Tuning a minibinder against a Bacteroidota HPt domain

The target is an HPt (histidine phosphotransfer) domain-containing protein from Bacteroidota, and its sequence here may cover just one domain. The binding site is mostly helical and mixes hydrophobic side chains with polar and charged ones.

Target sequence: MESTYKHIDLTYVTEIADGNNDLIRELVTIFKSQVIEYRAEFYLHLNNENWESLGALAHKAKSSVAVMGIKILAADLKRLELLAREAKDISVYPEIVKSFDIITNEAVVELDDYVSKLD

Starting minibinder, 92 residues: RRRRRLFSEEQQEEIADKFFEAFDEIFDENDELLDVAEEIFDFLEENFPDIAGDEELLEDFFDVLIESADEYGISPVQILPARTFVRRRRRR

This is the structural model for those sequences.
């Protein structure tokens, strides 16, 4: 399968699914629910300046986006995780959170398209 | 369809605490973890042997993990493939 998507890369998902399209549908369903919750939590932690929780969320969100092959976000969330542990470079946190918000919304559209084409 | 939860809240906490304590050993996040079913069976035999031998308990075990993963800082999308691989490797 050749990827034509801007954000997602489903090489990993298709390899672990090994032809089980229901597993792919289930992974996408959980991912979509997760990113809705993570967006709200990211903004909450930013607003409350709760850097410890922000970093913990970044770690968890990094794993989710990595499964869907969204490499730019995985890298940015790794950076956010490390920075937030020490409350360093706080001025970049809103930028990374906004990137997560925008890119995951676009990635969900791509995932819906991919799932619509599964047998 | 939603299955009735088979574990008490205390049992759910014990299951989740023990599994997620062992998570990094079962799932090496620096390597691909496509073949973890045997390690999960080993974990179950060591810690919850009654679950390992009962299909209904095993399904509810994974439901507990998926529902609680977020609380332990683990993405639920990492757990779901393990459930599928454990089903495939189930012995007769």
């Amino acid at each position: 399968m050749e990827s034509t998507y801007k954000h997602i890369d489903l090489t990993y998902v298709t390899e672990i699914a090994d032809g089980n399209n229901d597993l792919i549908r289930e992974l996408v369903t959980i991912f979509k629910s997760q990113v809705i919750e993570y967006r709200a939590e990211f903004y909450l932690h930013l607003n409350n300046e709760n850097w410890e929780s922000l970093g913990a969320l970044a770690h968890k969100a990094k794993s989710s986006v990595a499964v869907m092959g969204i490499k730019i976000l995985a890298a940015d969330l790794k950076r956010l995780e490390l920075l937030a542990r020490e409350a360093k470079d706080i001025s970049v946190y809103p930028e990374i959170v906004k990137s997560f918000d925008i890119i995951t919304n676009e990635a969900v559209v791509e995932l819906d398209d991919y799932v619509s084409k599964l047998d | 369809r939603r299955r009735r939860r088979l574990f008490s809240e205390e049992q759910q906490e014990e299951i989740a605490d023990k599994f997620f304590e062992a998570f990094d050993e079962i799932f090496d996040e620096n390597d691909e973890l496509l073949d973890v079913a045997e390690e999960i069976f080993d974990f179950l035999e060591e810690n919850f042997p009654d679950i390992a031998g009962d299909e209904e308990l095993l399904e509810d075990f994974f439901d507990v993990l998926i529902e609680s993963a977020d609380e332990y800082g683990i993405s639920p999308v990492q757990i779901l493939p393990a459930r599928t691989f454990v089903r495939r490797r189930r012995r007769r």

At the start, the binder's fifth helix lies against the target's I16, L23, L27, I30 and V67, while binder residues D70 and S75 reach the target's K60 and S64. All structures and binding effects described here come from computation, and none is a laboratory measurement. Mutations are always in the binder, and each mutant is built on, and compared with, the best design so far.

1. The first mutant, I74D, replaces a loop isoleucine that only grazes the target's K60. It is predicted to boost binding and becomes the best design so far. D74 itself only brushes the target's H59, K60 and S63, but elsewhere the binder's D24 gains a hydrogen bond to H59 and its D28 a salt bridge to K62, while its D70 loses some contact with K60. An acid probably suits this basic patch better than a hydrophobic group does.

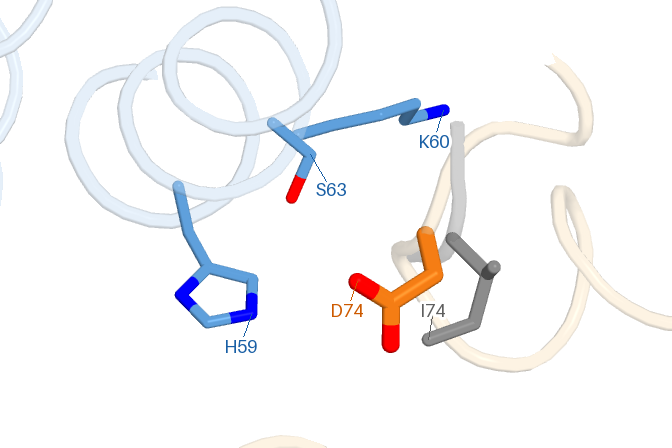
I74D near the target's H59, K60 and S63, with the old side chain in gray, the new one in orange and target residues in blue. Dashes in these pictures mark polar contacts in a single prediction; a bond that most other predictions lack is treated as absent in the text.

2. D74E/V77T lengthens that acid and changes a fifth-helix valine that packs against the target's I30 and V67. Predicted affinity decreases, and neither mutation is kept. E74 hydrogen-bonds to the target's H59 and T77 to its Q34, but the binder's D24 and D28 lose their new bonds. The longer acid may compete with D24, or threonine may be too polar for its surroundings; the pair cannot tell us which.

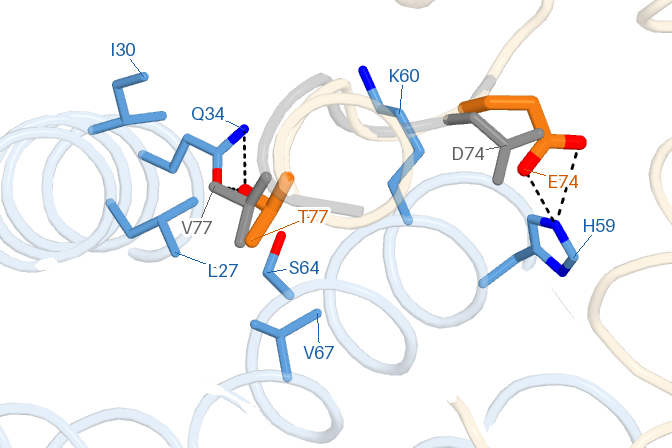
D74E/V77T with the target's L27, I30, Q34, H59, K60, S64 and V67.

3. L33Q changes a second-helix leucine that rests on the target's Y12. The mutant is a far poorer predicted binder and is discarded. No reliable bound arrangement emerges, so there are no new contacts to explain the result.

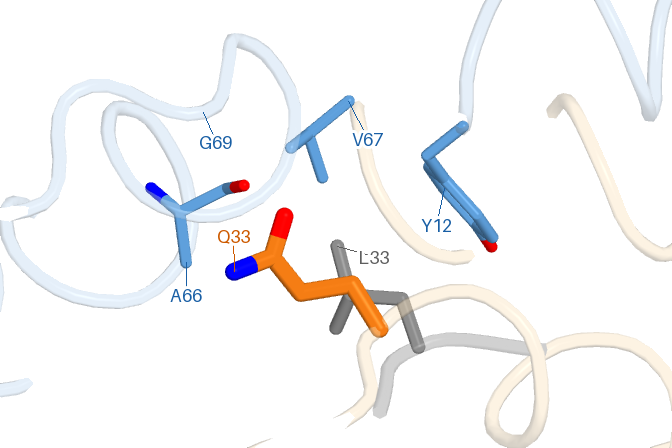
L33Q with the target's Y12, A66, V67 and G69.

4. L33Q/S75N pairs the same mutation at the Y12 contact with one at a loop serine that hydrogen-bonds to the target's Q34 and S64. This mutant is predicted to bind more tightly, and both mutations are carried forward. Q33 lies against the target's Y12 and A66. N75 keeps the serine's bonds and also reaches the target's Y38 and K60 backbone. Elsewhere, the binder's D74 now bonds to H59 and its E32 to K71. Only S75N distinguishes this from mutant 3, so the amide's wider network plausibly steadies the complex here.

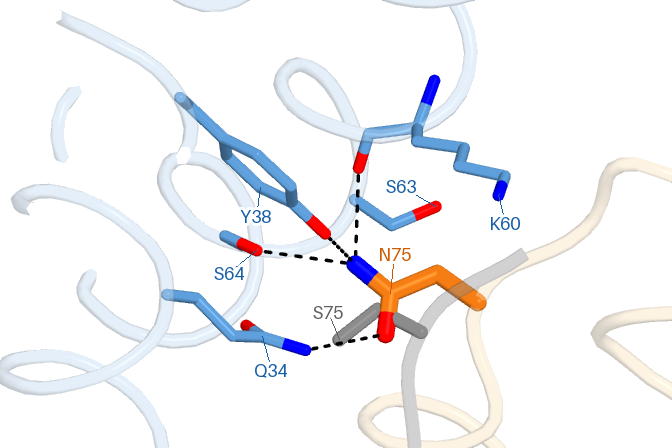
S75N with the target's Q34, Y38, K60, S63 and S64.

5. E32Q neutralizes a loop glutamate that forms a salt bridge with the target's K71. It is predicted to diminish binding and is dropped. Q32 finds no lasting partner, and the binder's D24 and F27 lose packing around the target's H59, K62 and S63. Since the two side chains are similar in size, the charge is probably what matters.

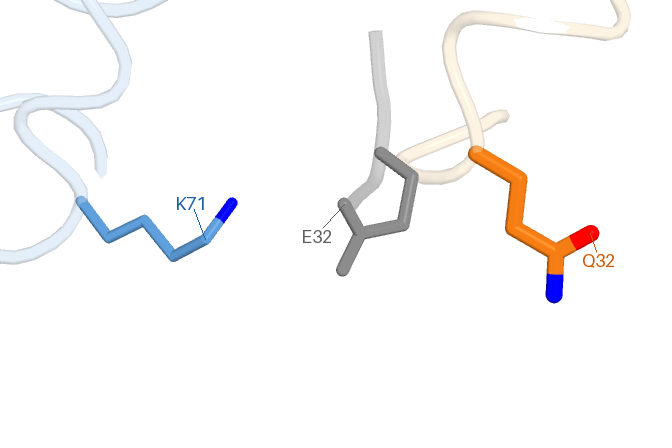
E32Q with the target's K71.

6. A82W replaces a fifth-helix alanine that is only just in reach of the target's Y12. Predicted affinity decreases sharply, so alanine stays. The complex cannot be modelled with confidence; one possibility is that there is no room for so large a ring.

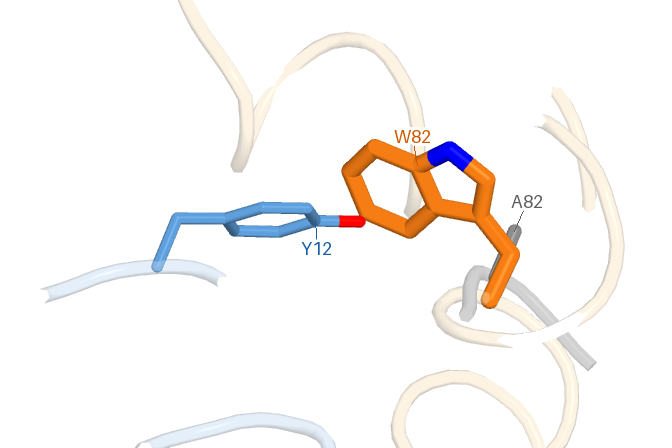
A82W with the target's Y12.

7. D74V/R88K alters the aspartate bonded to the target's H59 and a fifth-helix arginine that pairs with the target's D18 and hydrogen-bonds to the backbone of its E15 and I16. The mutant is predicted to bind much more weakly and is set aside. V74 merely grazes the target's K60, K88 retains only the D18 salt bridge, and the binder's D24 lets go of H59. Polar contacts disappear at both positions, so either could be responsible.

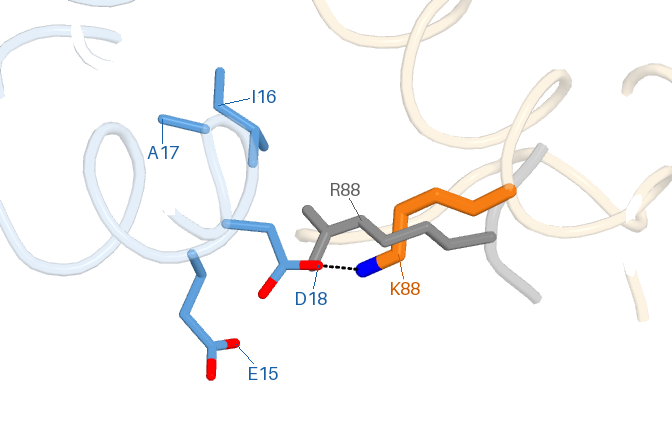
R88K with the target's E15, I16, A17 and D18.

8. P81A/R88K makes the same arginine swap and replaces a fifth-helix proline that packs against the target's Y12 and I16. The result is a better predicted binder, which becomes the best design so far. A81 still meets Y12, while K88 bonds to both the side chain and backbone of the target's E15 and rests against D18. Alanine may favor a more regular helix, though neither mutation is tested alone. Lysine's acceptability here points to D74V as the likelier problem in mutant 7.

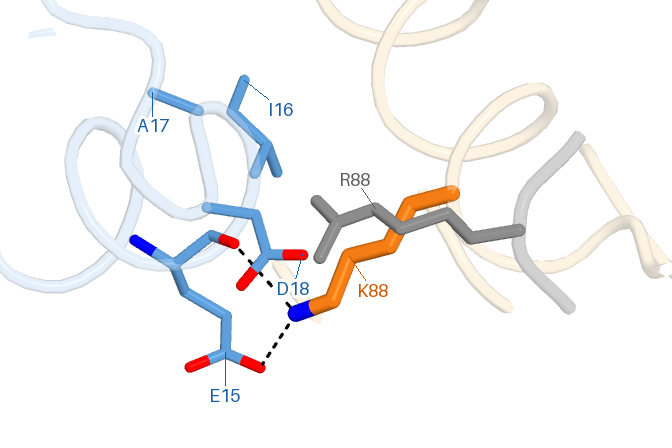
R88K beside the target's E15, I16, A17 and D18.

9. D28Y/D31W changes two aspartates. D28, in the first helix, forms a salt bridge with the target's K62, bonds through its backbone to K78 and lies near the like-charged E81; D31, in a loop, hardly reaches the target's K71. The pair is predicted to diminish binding greatly and is not kept. Y28 packs against the target's K62, A74 and K78, and W31 against A66, G69 and K71, but the binder's D24 and F27 lose contacts. The added bulk apparently cannot make up for lost charge pairing on this lysine-rich surface.

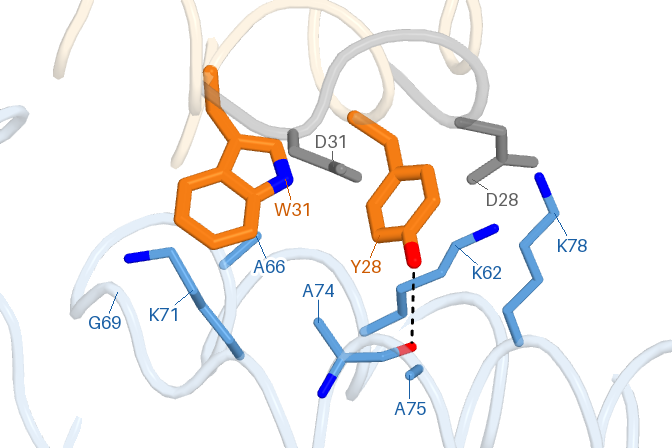
D28Y/D31W with the target's K62, A66, G69, K71, A74, A75 and K78, the old binder laid onto the new pose.

10. D70P replaces the fourth-helix aspartate that forms a salt bridge with the target's K60. The mutant is a much poorer predicted binder, and D70 is retained. P70 has no stable contact, and the binder's D28, E32 and D74 each lose a polar bond. Proline removes the charge and can also distort a helix, and both effects may contribute.

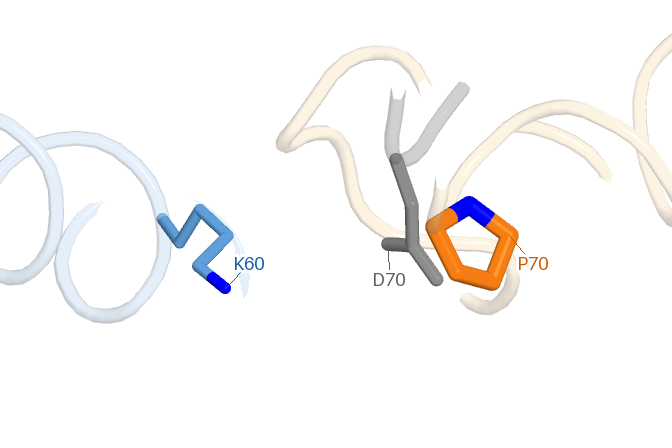
D70P with the target's K60.

11. F27E/N75S changes a first-helix phenylalanine lying across the target's K62, S63 and A66, and reverts the asparagine bonded to the target's Q34, Y38, S64 and K60 backbone. Predicted affinity is essentially unchanged, so the best design so far stands. E27 hydrogen-bonds to the target's S63, S75 bonds to S64, and the binder's V77 gains packing on L27 and S64. Gains may offset losses, but neither the ring nor the amide looks indispensable.

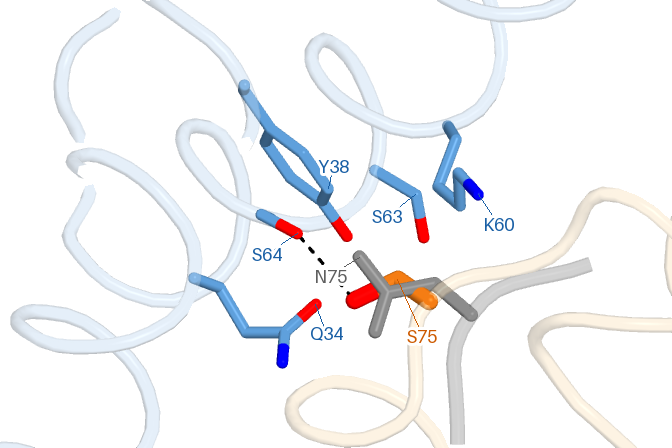
N75S with the target's Q34, Y38, K60, S63 and S64.

12. D24G/F27K alters the first-helix aspartate that hydrogen-bonds to and packs against the target's H59, along with the phenylalanine over K62, S63 and A66. The mutant is predicted to bind far more weakly and is discarded. G24 makes no lasting contact, and K27 bonds to H59 instead. Glycine may loosen the helix, and lysine brings positive charge to an already basic patch.

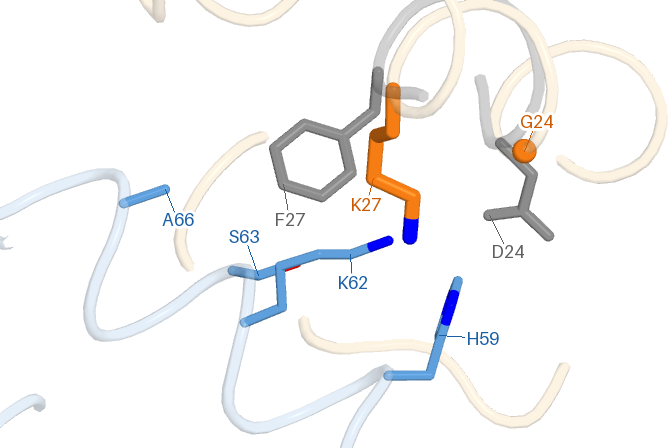
D24G/F27K with the target's H59, K62, S63 and A66.

13. D24A changes only the aspartate that holds the target's H59. Predicted affinity decreases, though less steeply than in mutant 12, and D24 stays. A24 has no steady partner, and no other contact changes appreciably. Because alanine suits helices well, the loss most likely reflects the missing interaction with H59.

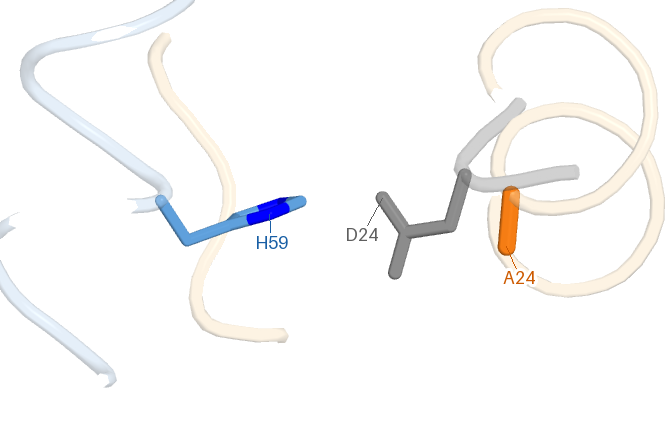
D24A with the target's H59.

14. N75S/T84I again reverts the asparagine bonded around the target's Q34, Y38, K60 and S64, and replaces a fifth-helix threonine that touches the target's I16 and L23. This pair is predicted to boost binding, and both mutations are carried forward. I84 keeps the threonine's contacts and extends to the target's L27. S75 bonds to S64, and the binder's V77 gains packing on L27, Q34 and S64. A larger nonpolar side chain plausibly fills this hydrophobic patch better, although T84I is never tested alone.

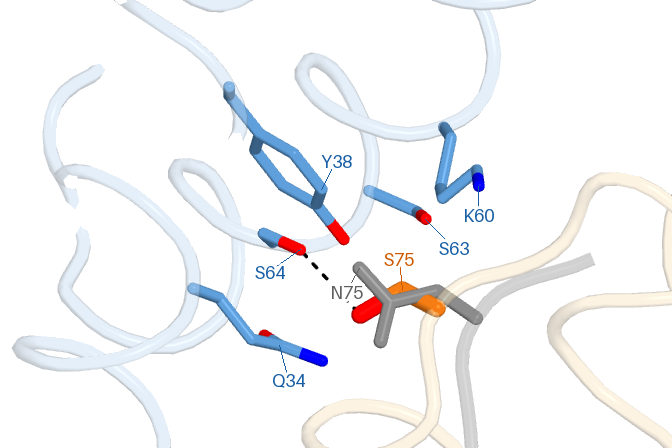
N75S beside the target's Q34, Y38, K60, S63 and S64.

15. E39A/D42E changes two second-helix acids, neither in steady contact with the target. The mutant is about as good a predicted binder as the best design so far and does not replace it. The new residues also stay clear of the target, which probably explains the small effect, though the binder's A37 picks up contact with the target's Y12.

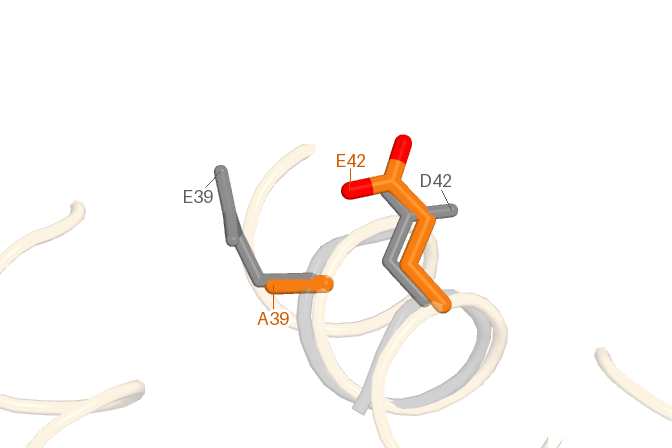
E39A/D42E, with no target residue close enough to be drawn.

16. L34G/S68F replaces a second-helix leucine that packs against the target's Y12 and E15, and a fourth-helix serine with no regular target contact. Predicted affinity decreases greatly, and both mutations are dropped. G34 scarcely reaches Y12, and F68 finds no partner on the target. Losing the leucine's packing is a likely cause, but the phenylalanine could also disturb the binder's own fold.

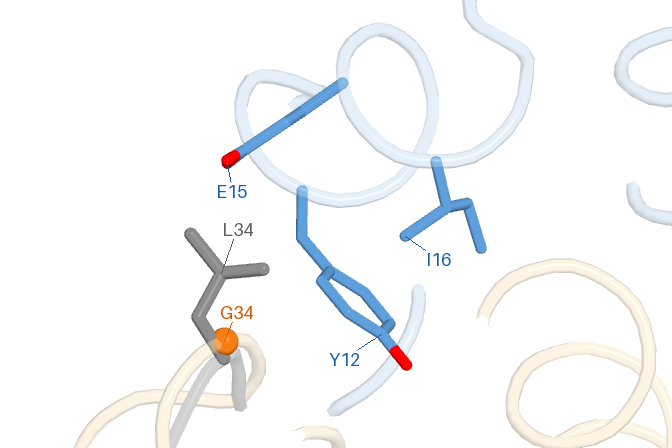
L34G with the target's Y12, E15 and I16.

The best design overall is mutant 14, a far better predicted binder than the start, with a confidently modelled interface. It carries L33Q/I74D/P81A/T84I/R88K, and position 75 is back to serine.

Final sequence: RRRRRLFSEEQQEEIADKFFEAFDEIFDENDEQLDVAEEIFDFLEENFPDIAGDEELLEDFFDVLIESADEYGDSPVQILAARIFVRKRRRR

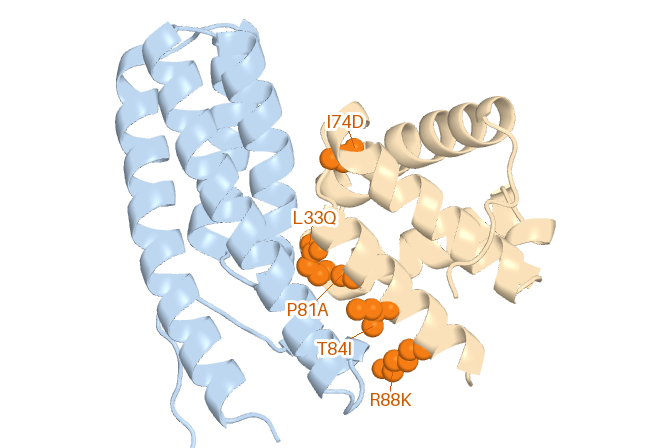
The whole final complex, with the target in pale blue, the binder in pale orange and side chains that differ from the start as orange spheres.

For this target, the predictions favor acidic side chains facing its histidine and lysines: binder D24 and D74 at H59, D28 at K62 and D70 at K60. Glutamate is also preferred to glutamine at binder position 32, although its bridge to the target's K71 is not a steady feature of the final model. At the target's acidic edge, E15 and D18, a basic residue such as the binder's K88 fits.

The predictions also favor nonpolar packing from the binder's V77, L80, I84 and F85 over the target's I16, L23, L27 and I30, with binder L34, A81 and Q33 around Y12. Binder S75 and Q78 supply hydrogen bonds at the target's S64 and S63. Position 75 accepts serine or asparagine, while the effect of glutamine at 33 depends on the other mutations present.

The predictions argue against removing the interface acids, placing proline at binder position 70 or putting tryptophan at 82. On the evidence of paired mutations only, they also discourage aromatics at 28 and 31, lysine at 27, threonine at 77 and glycine at 24 or 34.